# Tuning a minibinder against a glyoxalase-family enzyme

The target is a catechol 2,3-dioxygenase-like enzyme of the lactoylglutathione lyase family from Thermoactinomycetaceae, or possibly one domain of it. Its site combines hydrophobic side chains on helices with neighboring strands and loops that offer backbone hydrogen bonds.

Target sequence: MYHAIPTPTNVHLHHVAIQVSNLHVSSQFYQQLFGLQVHQHFYLEEEEILWLQGDGWRLELISINQETTSPPSTYHFAIEVSHLIEWERICIQTHIPIMEGPITLPNQTKILFIEGPDGEQIELIETTS

Starting binder, 65 residues: DRALMLAALFAAGLANRLERASPDDPEMREVARQIMEDVVEAYYNGDMEALAALQRRVRRLLREQ

Backbone model:
């Protein structure tokens, strides 16, 4: 006899994290780009960590004391937006690099991949729902 | 102007990345620092074309690292 494992509840995304070369510059960039607000600022050993709070999500910026360019990542994060064409216009106007897209998926979802200052890949996604 | 500020912050971030990527190259670190000063000046002059040019220059230098 075994005990059934209940359907998970109270499991939620807490944050997405990226490593950045300058915490202040990246913090201002993401606050301006996505309207995030500083939520917490703390240190964990050699890392300076900042949490930027959005509506229903949190971005963690990590500043480390190592020289490097970021290697290609197996991860990226996606931000749902309204009116992706307006976001494309903003990126072009502000010279934020567009890495790929716009692309319309078979389900009519539209996506655009942009690059942050440290090479981080960011997906902007407009759903049809 | 939010667009000008975003462009300046992006270029500043790139310049910081170049500086951090060049720990043993004092000449390149000086170039990165000068680019940062130029970004600040372009921002206060409202010069979006200068910001775009500075971004392109830093991106080229980063590829060469």

All structures and binding outcomes here are computed predictions, and none has been measured in an experiment. Mutations are always in the binder, and each design is made from and compared with the working design, the best so far.

## 1. L9F/F10N/Q55L/R59G

In binder helix 1, Leu9 touches target Gln28 and Phe29, while Phe10 sits among target Phe29, Ile96, Pro97 and Glu115 through Pro117. In helix 3, Gln55 hydrogen-bonds to target His95's backbone, and Arg59 forms a salt bridge with target Glu115. What does replacing all four do?

It is expected to reduce affinity sharply, and no reliable pose emerges. Losing the Phe10 ring is a plausible cause, though no mutation is isolated.

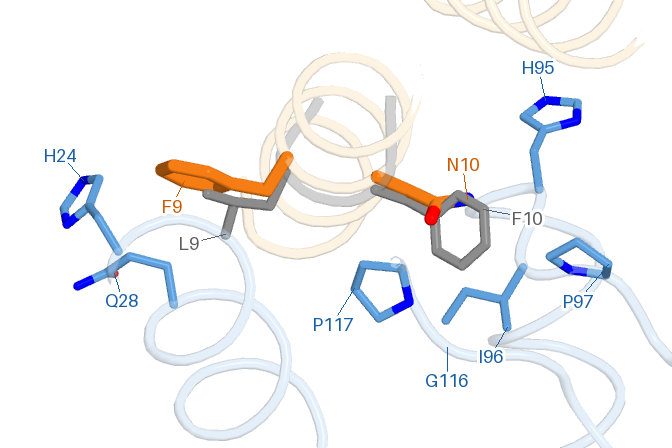
F10N and L9F, with old side chains gray, new ones orange, and target residues including Gln28, Ile96 and Pro117 blue. In every panel, a dashed line is a polar contact in that particular model; the discussion ignores those that don't recur across predictions.

## 2. A3S/Q55T

Binder Ala3, in helix 1, rests against target Gln93, and binder Gln55 reaches target His95. How do small hydroxyl side chains fare?

They are inferior by the score, and the pose is uncertain. Threonine may be too short for glutamine's hydrogen bond, although serine could contribute.

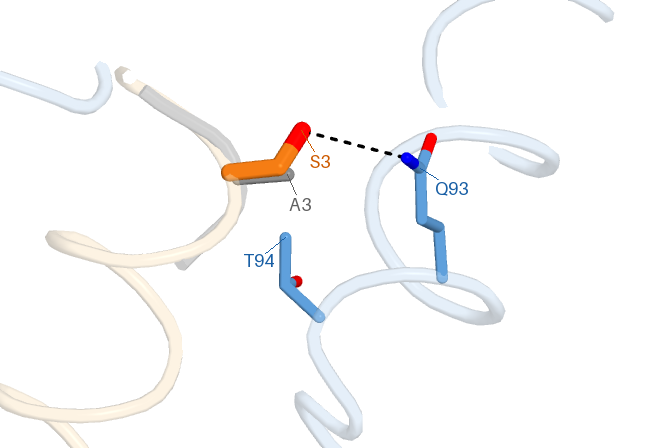
A3S beside target Gln93 and Thr94.

## 3. R59S

What happens when serine replaces binder Arg59, the salt-bridge partner of target Glu115?

Predicted affinity barely changes, so the working design stays. Serine makes no lasting target contact, suggesting that the bridge adds little.

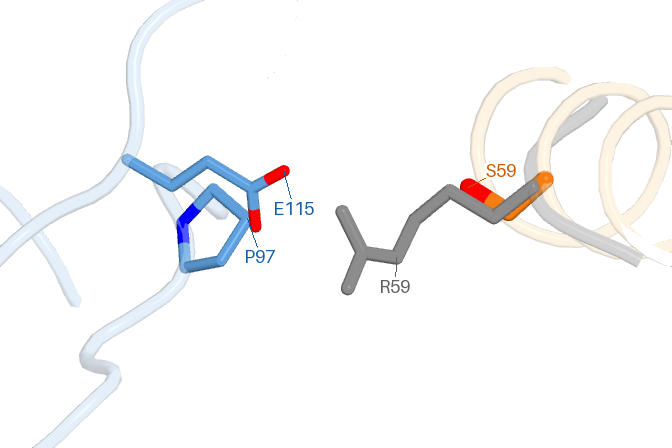
R59S beside target Pro97 and Glu115.

## 4. F10E/L14A

Binder Phe10 lies between target Phe29 and Pro117, while Leu14, a helical turn later, grazes that proline. What follows from glutamate and alanine?

The design is far less likely to bind, by the model, and cannot be placed reliably. Glutamate probably suits neither the hydrophobic surroundings nor nearby target Glu115.

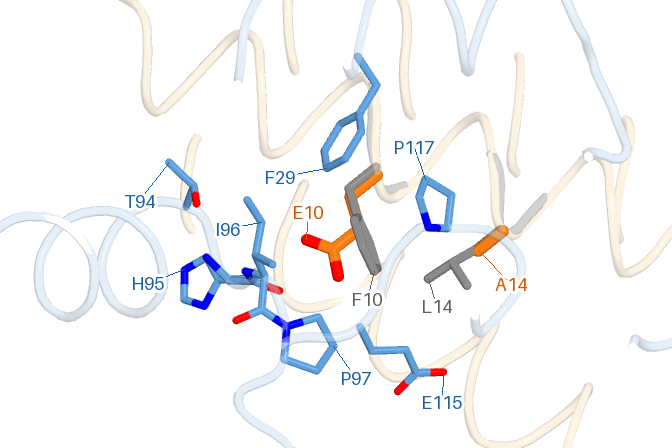
F10E/L14A laid onto the earlier pose, near target Phe29, Glu115 and Pro117.

## 5. R2E/L6Y/F10L/A52D

Binder Arg2 hydrogen-bonds to the backbone of target Gln32 and Leu33. Binder Leu6 touches both, plus target Phe29 and Thr94. Binder Phe10 also meets Phe29, and Ala52 in helix 3 meets target His95. How does this combination compare?

It is far inferior by the score, with no dependable pose. New negative charges, crowding at position 6 or the missing ring at position 10 could each be responsible.

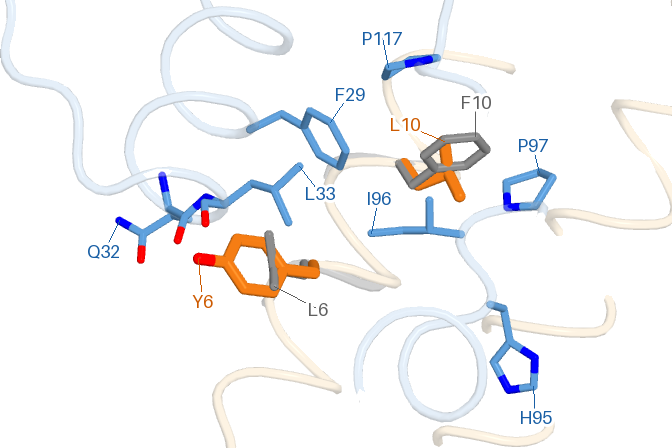
F10L and L6Y laid onto the earlier pose, near target Phe29, Leu33 and Ile96.

## 6. Q55L

Binder Gln55 hydrogen-bonds to target His95's backbone. What does leucine alone do here?

A drop in affinity is expected, and the pose becomes uncertain. Leucine is similar in size but nonpolar, so the amide's bonding probably matters.

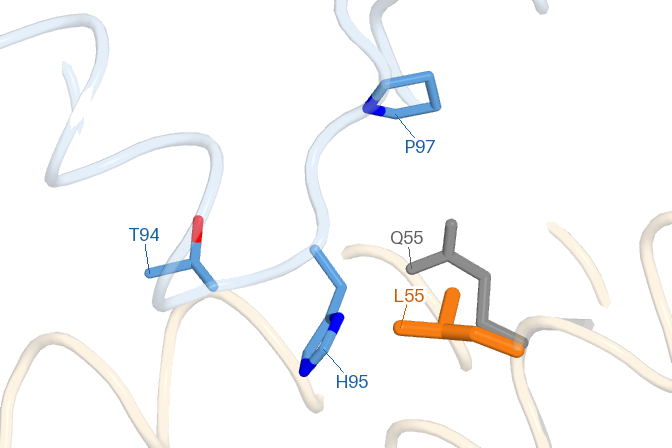
Q55L beside target Thr94, His95 and Pro97.

## 7. A3L/F10Y

Binder Ala3 touches target Gln93, and binder Phe10 lies against target Phe29, Ile96, Pro97 and Glu115 through Pro117. What comes of enlarging both?

The pair is expected to enhance affinity and enters the working design. Binder Leu3 extends to target Ile90 and Thr94, while binder Tyr10 keeps the ring contacts and hydrogen-bonds to the backbone of target Glu115 and Gly116. Either could explain the gain.

Elsewhere, binder Leu14 settles onto target Pro117, and binder Gln55 shifts its bond to target Thr94. Binder Met48 loses its packing against target His95, and the Arg59 salt bridge disappears.

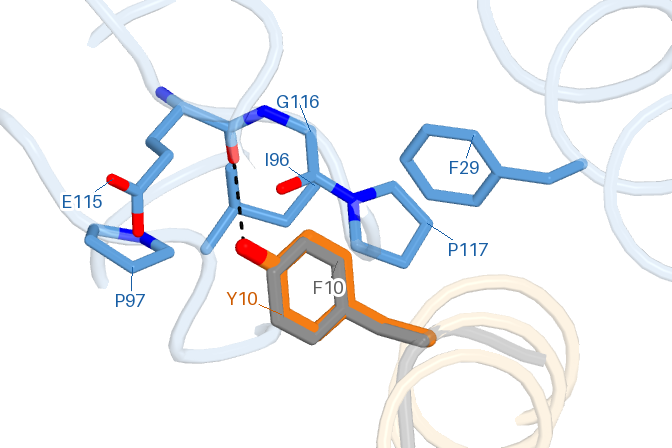
F10Y among target Phe29, Pro97, Glu115 and Gly116.

## 8. A12K

Binder Ala12, in helix 1, touches target Val25. Does a long, charged side chain change anything?

The design is about level by the score and is not kept. Lysine still touches Val25, perhaps leaving its charge in solvent.

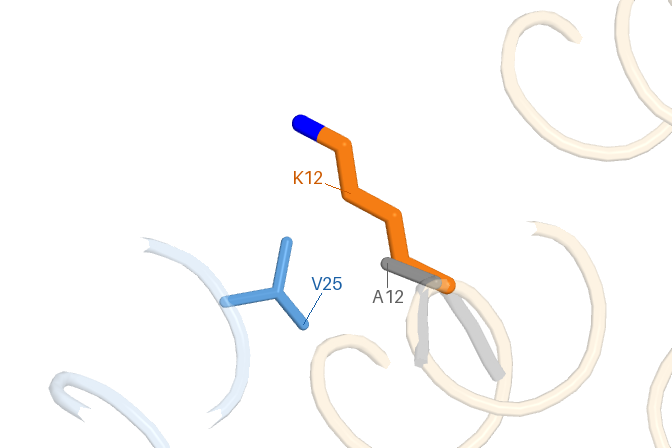
A12K beside target Val25.

## 9. L3I/L6R/A12S/R17H

Binder Leu3, Leu6 and Ala12 cover target Ile90, Leu33 and Val25, respectively. Binder Arg17 hydrogen-bonds with target Ser21 and Pro117 and leans on Asp118. What if all four change?

Binding becomes far less likely, by the model, with no trustworthy pose. Burying a charge at position 6 is one likely problem, though the other mutations may contribute.

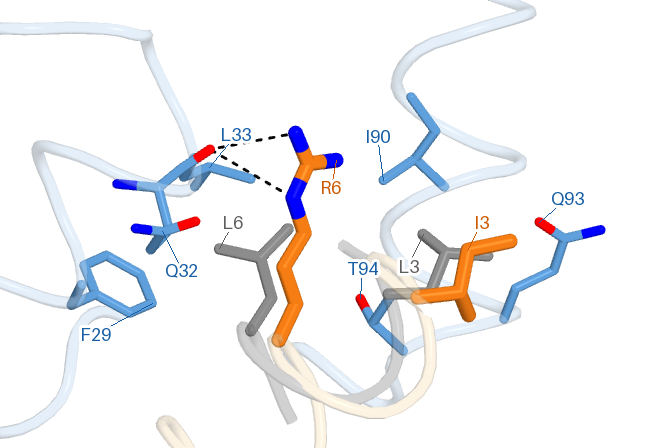
L6R and L3I near target Phe29, Leu33, Ile90 and Thr94.

## 10. L14F/R20K/A21L/M48F

Binder Leu14 touches target Pro117, and binder Arg20 bonds to the backbone of target Ser21 and Ile64. Binder Ala21 has no steady partner, and Met48 in helix 3 skims target Gln93 and His95. How do these replacements fare?

They are expected to reduce affinity greatly. Added bulk may disturb the fit, but without a reliable pose the cause is unclear.

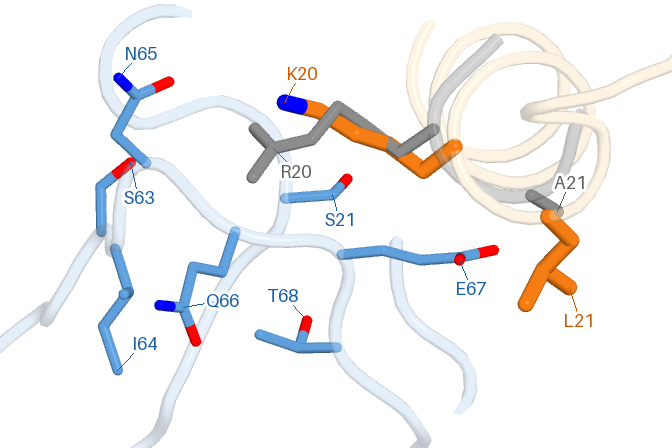
R20K and A21L near target Ser21, Ile64 and Glu67.

## 11. L6F/P23L

Binder Leu6 nestles among target Phe29, Gln32, Leu33 and Thr94, while Pro23 in a binder loop touches target Glu67. What do larger hydrophobic residues bring?

By the score, the result is far inferior. Binder Phe6 gains target Ile90 but loses Phe29, and binder Leu23 finds no steady contact. Binder Arg2 and Arg20 also lose hydrogen bonds, so the ring may be displacing helix 1.

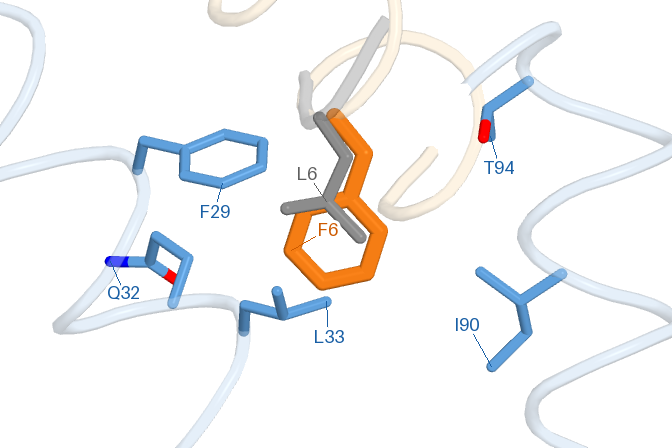
L6F among target Phe29, Leu33, Ile90 and Thr94.

## 12. L6R/Y10Q

Binder Leu6 and Tyr10 both press against target Phe29, and the tyrosine bonds to target backbone. Can polar side chains take their places?

The model makes this design much less likely to bind, leaving its pose unresolved. Both mutations probably sacrifice hydrophobic packing.

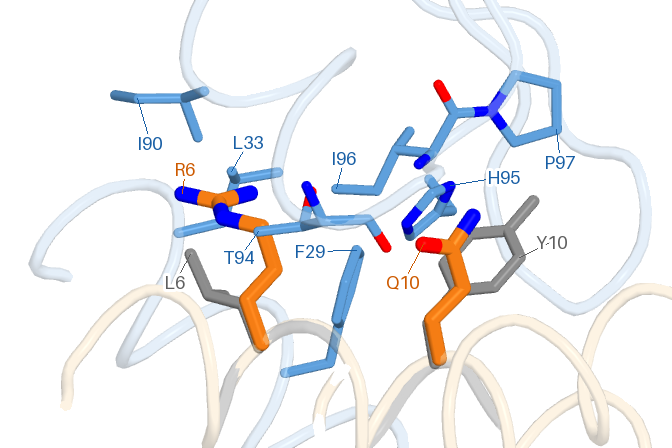
Y10Q and L6R laid onto the earlier pose, near target Phe29, Leu33 and Ile96.

## 13. Q55K

Binder Gln55 now bonds to target Thr94's backbone. How does lysine, another hydrogen-bond donor, compare?

Lysine is inferior by the score. It touches target His95 and bonds to its backbone, while binder Arg59 loses its own bond there. The neighboring positive charges may compete, which would favor a neutral amide.

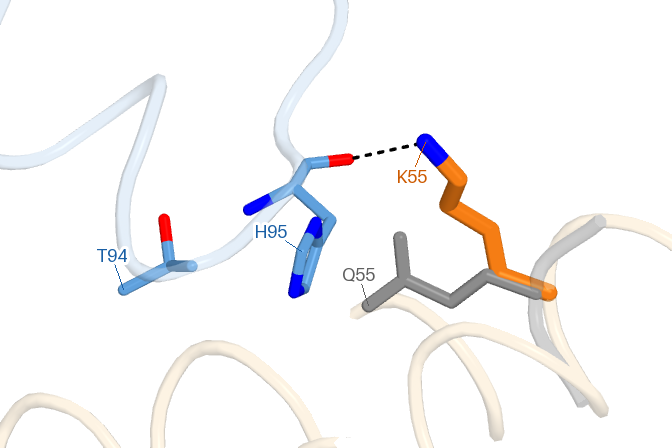
Q55K beside target Thr94 and His95.

## 14. N16S

Binder Asn16, in helix 1, rests against Asn22 in a target loop. What does a shorter side chain do?

It is expected to enhance affinity, and N16S joins the working design. Serine touches target Ser21 and Asn22 and hydrogen-bonds to the latter, suggesting that a small hydroxyl fits this loop better.

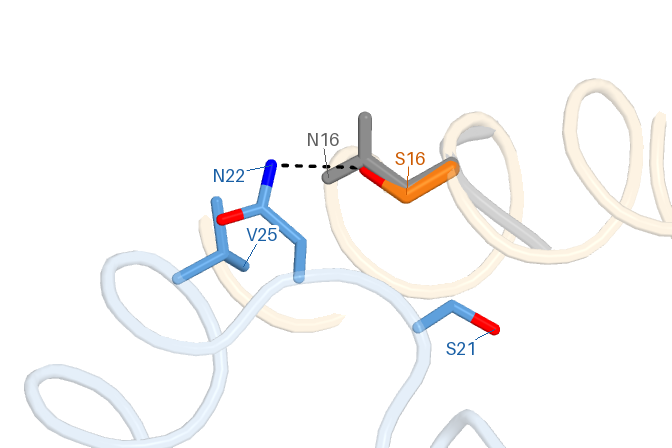
N16S beside target Ser21, Asn22 and Val25.

## 15. L6I/R20A/P23R/R59F

Binder Leu6 lies by target Phe29 and Leu33, and binder Arg20 bonds to target Ser21. Binder Pro23 now lacks a steady contact, and binder Arg59 touches target Pro97. What is the effect of changing all four?

The result is more likely to bind, by the model, and becomes the working design. Binder Ile6 and Phe59 keep their predecessors' packing partners, while Ala20 and Arg23 only brush target Ser21 and Glu67, respectively. Binder Met48 and Gln55 return to target His95. Helix 3 may sit better, but no single mutation can be credited.

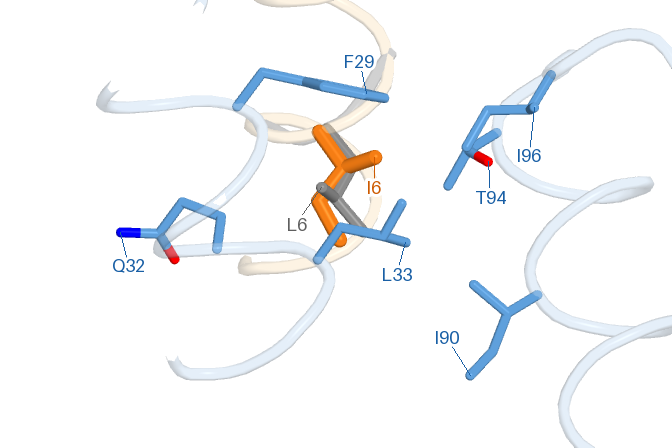
L6I among target Phe29, Gln32, Leu33 and Thr94.

## 16. L9M/Y10K

Binder Leu9 touches target Gln28, Phe29 and Gln32, and binder Tyr10 spans target Ile96 and acidic Glu115. How do methionine and lysine perform?

A large loss of affinity is expected. Binder Met9 trades target Gln32 for Val25. Binder Lys10 forms a salt bridge with target Glu115 but leaves Ile96, and binder Leu3 and Leu14 lose packing. The charge pair probably cannot replace an aromatic ring, though methionine may share the blame.

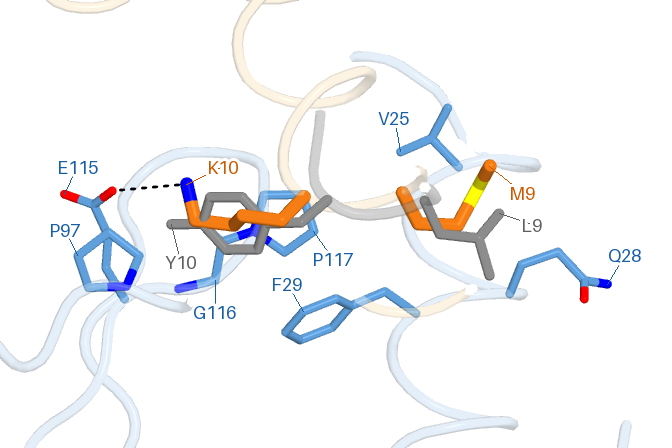
Y10K and L9M near target Val25, Phe29 and Glu115.

## 17. G13Y/R17F

In helix 1, binder Gly13 lies just within reach of target Ser21, Val25 and Pro117, while binder Arg17 engages target Ser21, Pro117 and Asp118. What do aromatic rings do here?

They prove far inferior by the score, and no clear pose forms. Tyrosine may lack room, and phenylalanine cannot supply arginine's side-chain hydrogen bond.

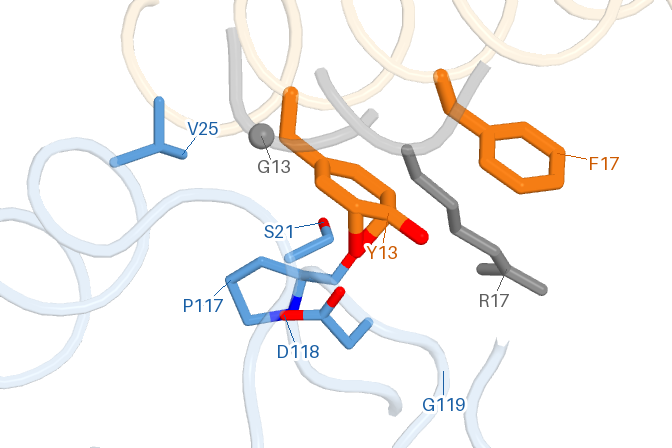
G13Y/R17F near target Ser21, Val25, Pro117 and Asp118.

## 18. L14I

Binder Leu14 rests on target Pro117. Does moving its branch point matter?

The design is about as likely to bind, by the model, so leucine stays. Isoleucine keeps the contact, suggesting that either shape fits.

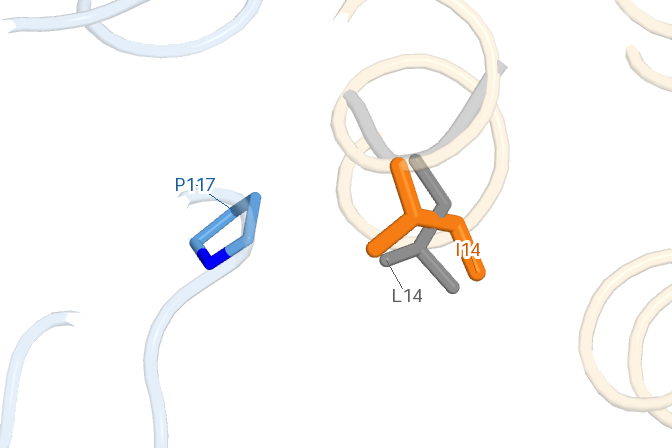
L14I beside target Pro117.

## What the target wants

Design 15 is the overall best. It carries A3L/L6I/F10Y/N16S/R20A/P23R/R59F, is far superior to the start by the score, and has a confidently predicted interface.

Final binder: DRLLMIAALYAAGLASRLEAASRDDPEMREVARQIMEDVVEAYYNGDMEALAALQRRVFRLLREQ

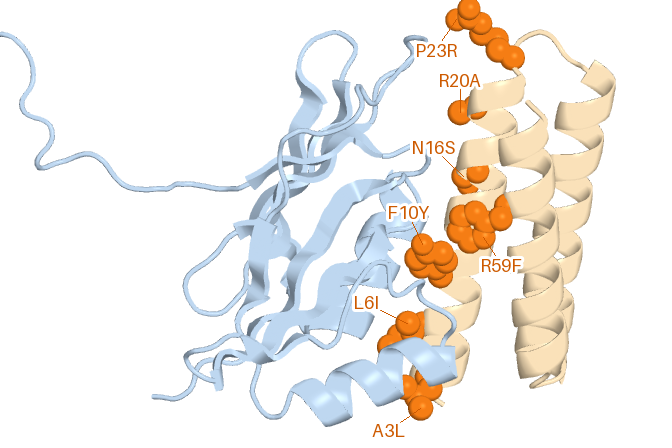
The final complex, with the target pale blue, the binder pale orange and side chains that differ from the start as orange spheres.

The predictions favor a hydrophobic face on binder helix 1, formed by positions 3, 6, 9 and 10, over target Phe29, Leu33, Ile90 and Ile96. They favor leucine at 3 and 9, leucine or isoleucine at 6 and 14, and an aromatic ring at 10, where tyrosine also reaches target backbone. Much of this is inferred from combined mutations.

Around that face, the favored design makes hydrogen bonds through binder Arg2, Ser16, Arg17 and Gln55, with single mutations supporting serine at 16 and glutamine at 55. Binder positions 12 and 59 appear tolerant, and a salt bridge to target Glu115 seems dispensable.

The predictions disfavor designs with charged or aromatic residues at binder position 6, no ring at 10, bulky rings at 13 and 17 together, or leucine or lysine at 55.